# Designing an antibody Fv against the protease inhibitor PPTI

The target was PPTI, a Kunitz-type serine protease inhibitor from *Pseudocerastes persicus*.

Target sequence: EDRPKFCYLPDDPGVCKAHIPRFYYNPASNKCKEFIYGGCGGNANNFETRAECRHTCVASRKGGPRRP

Starting Fv, numbered sequentially along each chain: VH: EVQLVQSGAEVKKPGSSVKVSCKASGGTFREYAFSWVRQAPGQGLEWMGGILPIYGLTNYAQKFQGRVTITADESTSTAYMELSSLRSEDTAVYYCARGPLSEQFLLGSWGQGTLVTVSS VL: NFMLTQPHSVSESPGKTVTISCTRSSGSIIRNNVYWYQQRPGSAPTTVIYRNTNRPSGVPDRFSGSIDSSSNSASLTISGLKTEDEADYYCQSFDDIEFVIVFGGGTKLTVL

All structures and outcomes here were computed predictions, and no affinity was measured.

## The VL loops and the central interface

Provided phenylalanine stood in place of VL Asn52, the Fv's hold on the target was predicted to tighten. In CDR-L2, the asparagine had only grazed target Val15, whereas the ring packed against it. Covering this nonpolar side chain probably outweighed the loss of a hydrogen bond from VH Gln104 to the backbone of target Tyr8. This design became the reference, the best so far and the basis for further substitutions.

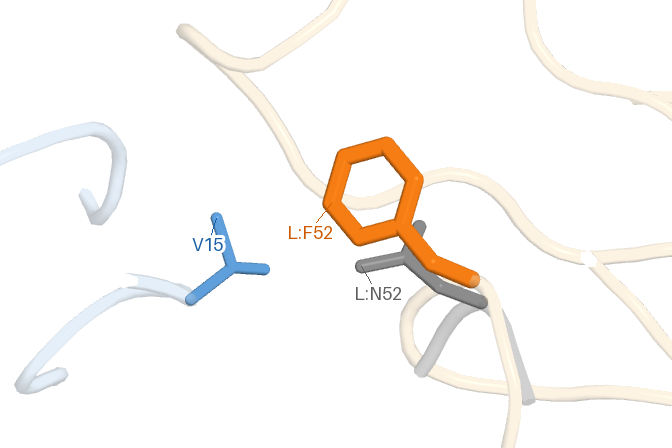
Phenylalanine (orange) in place of VL Asn52 (gray), with target Val15 (blue). The close-ups each come from a single predicted structure, whose polar contacts are dashed; a bond that most other predictions lack is treated as absent in the text.

The design with serine in place of VL Arg31 showed essentially no change in predicted affinity and was not kept. Either side chain at this CDR-L1 position merely brushed target Gly41 and Gly42, suggesting that the arginine contributed little.

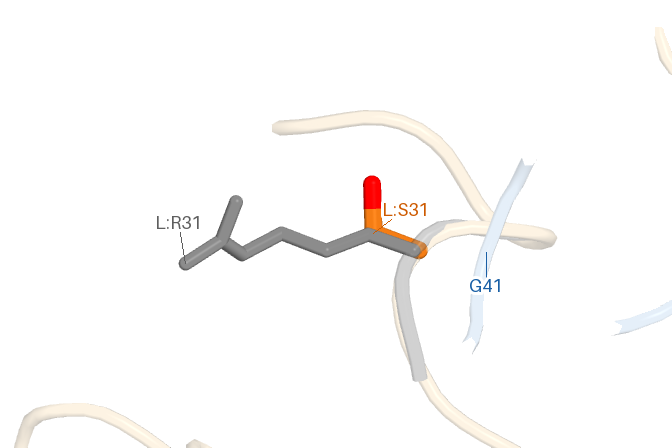
Serine in place of VL Arg31, with target Gly41.

Asparagine in place of VH Gln104, with serine in place of VL Arg31, gave weaker predicted binding than the reference. The shorter amide in CDR-H3 stayed against target Pro10 but left Leu9, forming hydrogen bonds to target Asp12 and Asn43. Meanwhile VL Arg51 lost its salt bridge to target Asp12, a cost that new CDR-L1 bonds to the target backbone apparently did not repay.

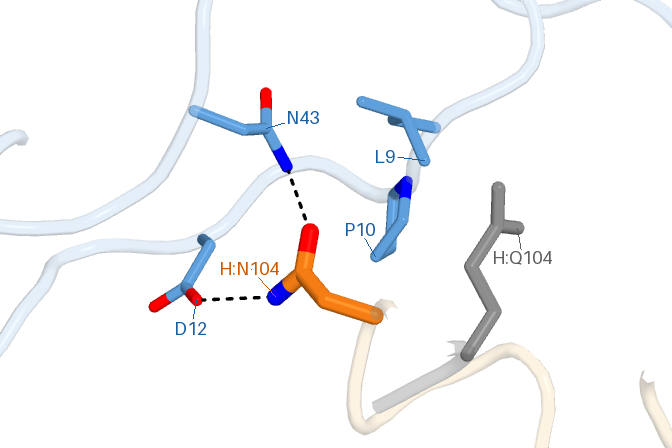
Asparagine in place of VH Gln104 (reference superimposed), with target Leu9, Pro10, Asp12 and Asn43.

## CDR-H2, CDR-H3 and the VL contacts

With phenylalanine in place of VH Leu57 and glycine in place of VL Ile30, the modelled hold stayed about the same. The ring lay against target Lys5 and Tyr8, as the leucine had. Glycine gave up the isoleucine's packing on target Val15 and Cys40, while VH Tyr55 gained contact with target Ala28. Gains and losses may have cancelled, and the reference stood.

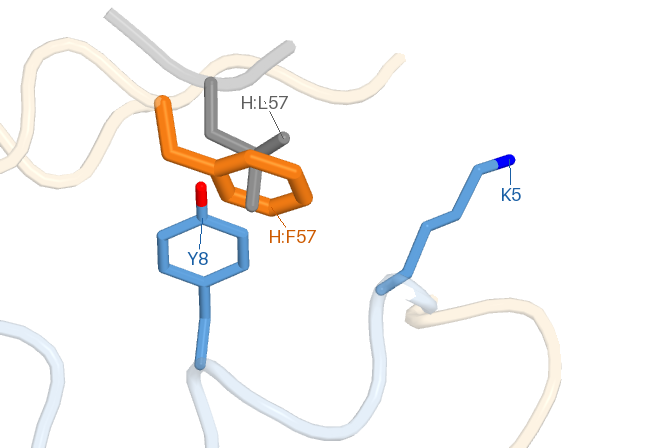
Phenylalanine in place of VH Leu57, with target Lys5 and Tyr8.

The next design carried asparagine in place of VH Gln104 and, in VL, glycine in place of Ile30, asparagine in place of Phe52 and lysine in place of Asn54. Its computed affinity was about unchanged, and it was set aside. VH Asn104 again bonded to target Asp12 and Asn43, but VL Asn33 released Asp12, packing on target Val15 dwindled, and VL Lys54 found no lasting partner. The contacts did not explain why these losses were tolerated.

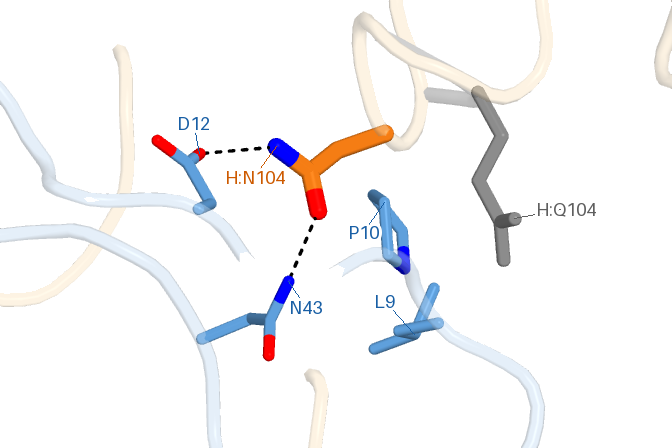
Asparagine in place of VH Gln104 (reference superimposed), beside target Leu9, Pro10, Asp12 and Asn43.

Phenylalanine in place of VH Gln104 was then combined with glycine, aspartate and histidine in place of VL Ile30, Asn32 and Asp96, respectively. Against the reference, predicted binding was far weaker. VH Phe104 added packing on target Tyr8, and VL His96 on target Leu9, while VL Asp32 remained marginal. However, the VL Ile30 packing disappeared, and VH Thr58 lost its backbone hydrogen bond to target Lys5. The bulkier residues may have shifted the fit, although no single substitution could be blamed.

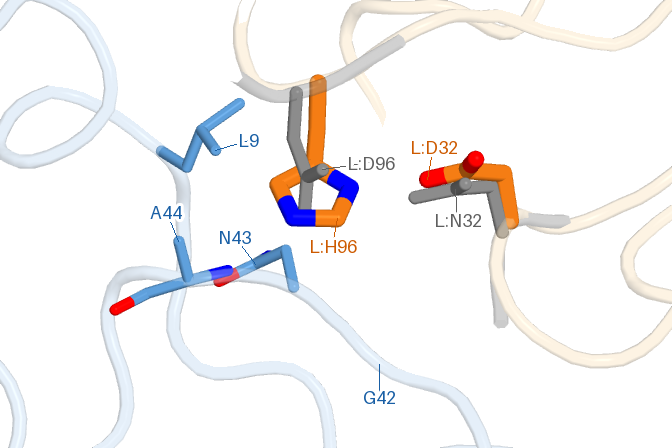
Histidine and aspartate in place of VL Asp96 and Asn32, with target Leu9, Gly42, Asn43 and Ala44.

When tyrosine stood in place of VH Leu52, the hold was predicted to loosen. The leucine had lightly touched target Tyr8, and the tyrosine only skimmed target Leu9. Nearby, VH Leu57 and Asn59 stopped packing on target Lys5. Despite hydrogen bonds gained elsewhere, the larger ring seemed to unsettle CDR-H2.

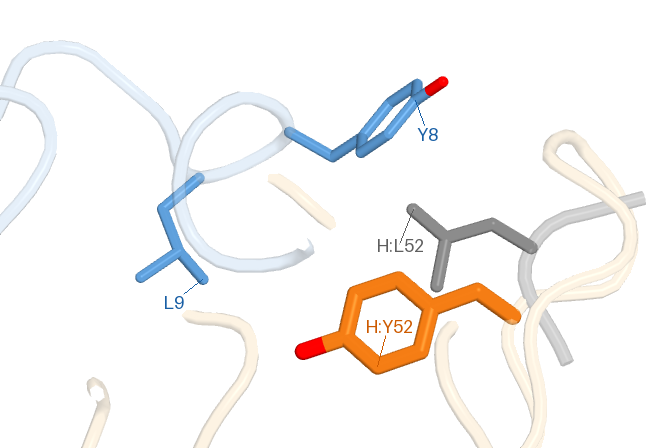
Tyrosine in place of VH Leu52, with target Tyr8 and Leu9.

## Around target Leu9 and Asp12

A design with asparagine in place of both VH Gln104 and VL Phe52, lysine in place of VL Asn54 and valine in place of VL Ile101 showed a slight loss in predicted affinity. VH Asn104 traded packing for hydrogen bonds to target Asp12 and Asn43, and none of the new VL residues engaged the target steadily. VL Asn52 left target Val15, VH Phe105 left target Leu9, and VL Asn33 released target Asp12. New packing by VH Leu101 on target Pro10 and VL Phe94 on target Leu9 may have softened the loss.

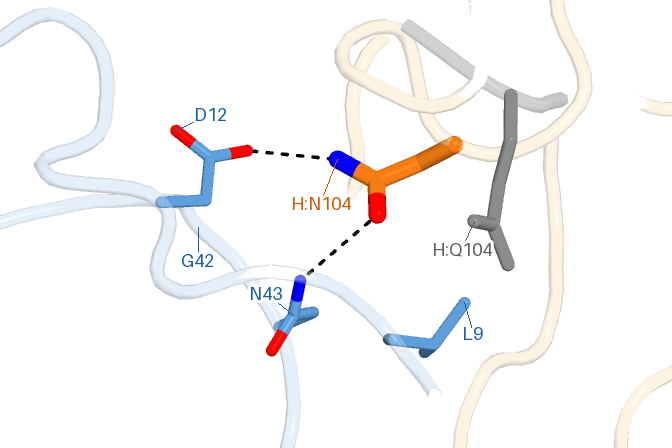
Asparagine in place of VH Gln104 (reference superimposed), with target Leu9, Asp12, Gly42 and Asn43.

Glycine in place of VH Gln104, with tyrosine in place of VL Phe99, was computed to bind more weakly than the reference. Lacking a side chain, glycine could not fill the space against target Leu9 and Pro10. The tyrosine kept contact with target Lys5 and Leu9 but not Phe6, and the salt bridge from VL Arg51 to target Asp12 broke. Either substitution could have been responsible.

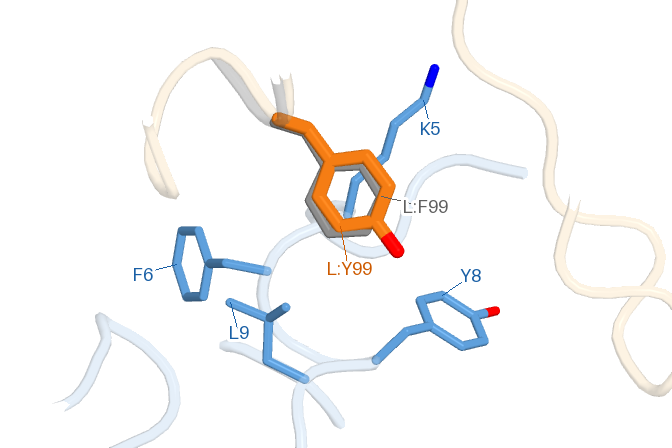
Tyrosine in place of VL Phe99, with target Lys5, Phe6, Tyr8 and Leu9.

Once VL carried glycine in place of Ile30, asparagine in place of Phe52, histidine in place of Asp96 and arginine in place of Ile97, the predicted hold loosened greatly. The glycine and asparagine surrendered packing on target Val15, and the arginine lay against target Ala44 instead of Phe6. Although the histidine reached target Leu9, both VL Asn33 and VL Arg51 lost their bonds to target Asp12. Losing nonpolar and polar anchors together plausibly explained the size of the drop.

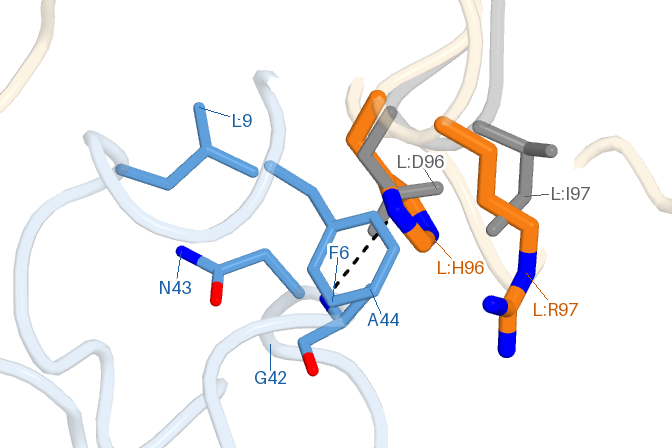
Histidine and arginine in place of VL Asp96 and Ile97, with target Phe6, Leu9, Gly42, Asn43 and Ala44.

The design with only asparagine in place of VH Gln104 and VL Phe52 registered a slight loss in computed affinity. Here VL Asn52 did rest on target Val15, though with less nonpolar surface than a ring. VH Asn104 bonded to target Asp12 and Asn43, but VL Asn33 and Arg51 let go of that aspartate, so the new bonds appeared to replace older ones.

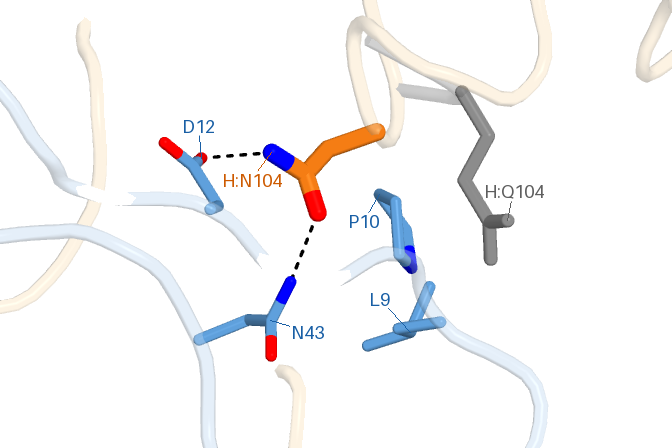
Asparagine in place of VH Gln104 (reference superimposed), near target Leu9, Pro10, Asp12 and Asn43.

## The rim of the interface and the CDR3 loops

Leucine in place of VH Tyr55, with histidine in place of VL Arg31, gave far weaker predicted binding than the reference. The leucine retained target Tyr8 but missed Pro27, and neighboring CDR-H2 packing on target Lys5 and Tyr8 thinned. The histidine remained as peripheral as the arginine. Aromatic rings stack well on proline, making the missing tyrosine the likelier cause, although that substitution was not tested alone.

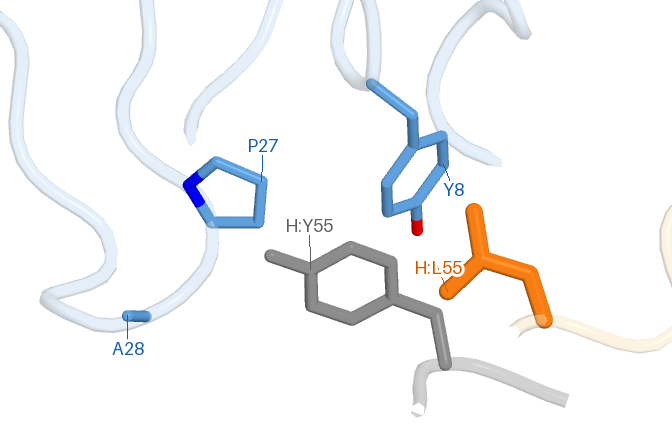
Leucine in place of VH Tyr55, with target Tyr8, Pro27 and Ala28.

Provided asparagine stood in place of VH Gln104 and valine in place of VL Ile101, the hold was predicted to tighten slightly. VH Asn104 packed on target Pro10 and Asn43 and bonded to Asp12 and Asn43, this time with VL Asn33 and Arg51 still holding the aspartate. VL Phe94 took up contact with target Leu9, and CDR-L1 gained hydrogen bonds to the backbone of target Gly41 and Gly42. The valine had no persistent target contact, so any contribution was presumably indirect. Both substitutions entered the reference.

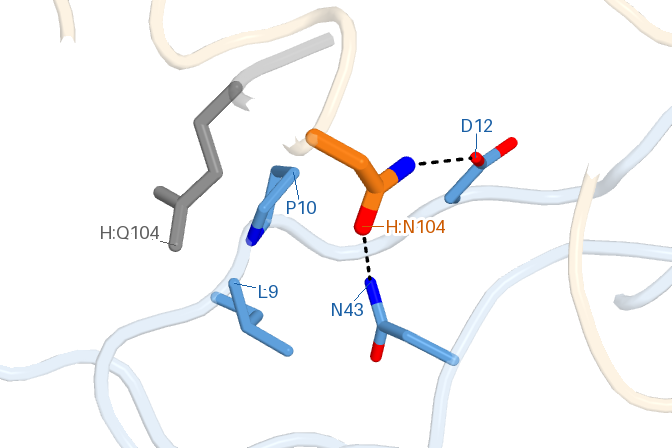
Asparagine in place of VH Gln104 (previous reference superimposed), with target Leu9, Pro10, Asp12 and Asn43.

The design with aspartate in place of VH Gly56 and serine in place of VL Arg31 showed little change in predicted affinity, leaving the reference as it was. VH position 56 had no stable target contact before or after, and the serine, like the arginine, only skirted the target loop around Gly42.

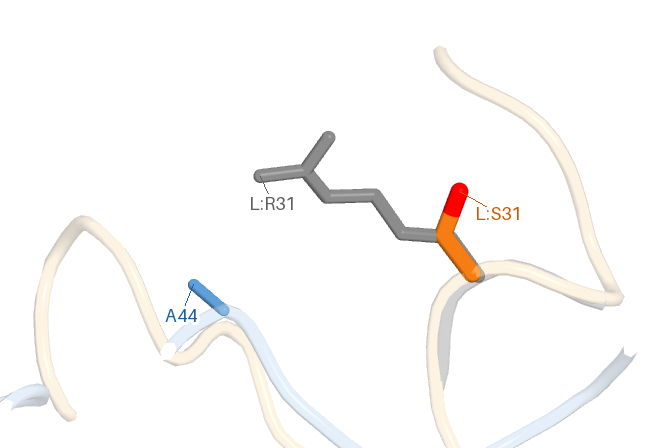
Serine in place of VL Arg31, with target Ala44.

Methionine in place of VL Thr53, with asparagine in place of VL Phe94, was modelled as binding slightly more weakly than the reference. The methionine turned a glancing contact with target Val15 into packing. However, the asparagine lost the ring's contact with target Leu9, and VL Ile30 left target Cys40. The packing gained apparently fell short of the packing lost.

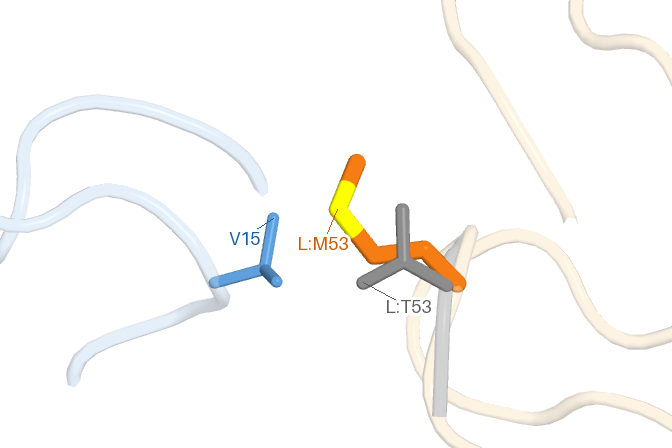
Methionine in place of VL Thr53, with target Val15.

With aspartate in place of VH Gly56 and, in VL, serine in place of Arg31, lysine in place of Asn54 and threonine in place of Val100, the predicted hold tightened slightly. The serine still skirted the target loop around Gly42, the lysine grazed target Val15 as the asparagine had, and the other two made no steady contact. The aspartate and serine had been neutral as a pair, pointing to the lysine, the threonine or the combination, but the contacts did not explain the gain. All four were kept.

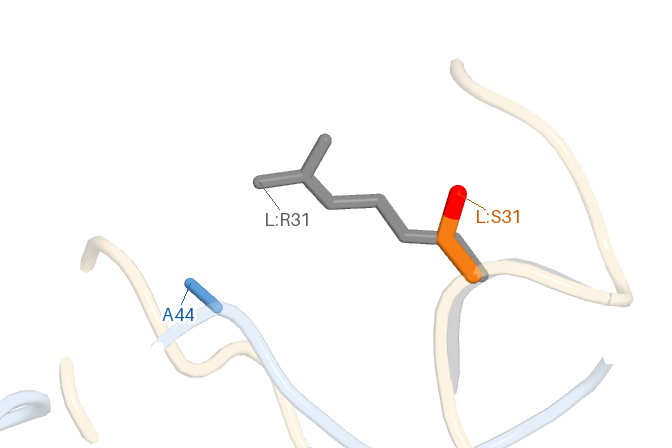
Serine in place of VL Arg31, near target Ala44.

## The complete interface

This last design was the best overall, with far stronger predicted binding than the starting Fv. It carried VH Asp56 and Asn104, and VL Ser31, Phe52, Lys54, Thr100 and Val101.

Final Fv: VH: EVQLVQSGAEVKKPGSSVKVSCKASGGTFREYAFSWVRQAPGQGLEWMGGILPIYDLTNYAQKFQGRVTITADESTSTAYMELSSLRSEDTAVYYCARGPLSENFLLGSWGQGTLVTVSS VL: NFMLTQPHSVSESPGKTVTISCTRSSGSIISNNVYWYQQRPGSAPTTVIYRFTKRPSGVPDRFSGSIDSSSNSASLTISGLKTEDEADYYCQSFDDIEFTVVFGGGTKLTVL

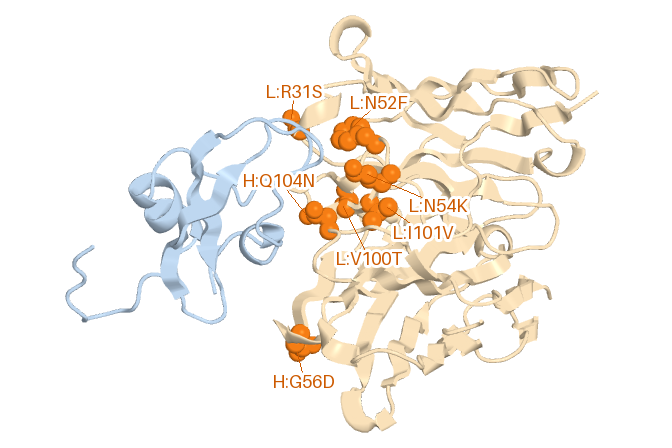
The final complex, with the target pale blue, the Fv pale orange and side chains that differ from the start as orange spheres.

The predictions favored aromatic or aliphatic side chains over the target's nonpolar patches. The clearest case was VL Phe52 on target Val15. The final model also placed VH Tyr55 on target Tyr8 and Pro27, VH Leu57 on target Lys5 and Tyr8, and VL Ile30 on target Cys40. VH Phe105 and VL Phe94 and Phe99 surrounded target Leu9, while VL Ile97 and Phe99 covered target Phe6.

Among polar contacts, the predictions favored VL Arg51 and Asn33 together on target Asp12. A short amide at VH position 104 accompanied a gain only when both of those bonds survived. VH Thr58 and Asn59 supplied hydrogen bonds to target Lys5, and VL Asp96 to the backbone of target Ala44, whereas VL position 31 and VH position 56 tolerated small polar residues.

The predictions disfavored a bulky tyrosine at VH position 52. With less certainty, because the substitutions came in groups, they also disfavored removing the ring of VH Tyr55 or VL Phe94, glycine or phenylalanine at VH position 104, and histidine, arginine or tyrosine at VL positions 96, 97 and 99, respectively.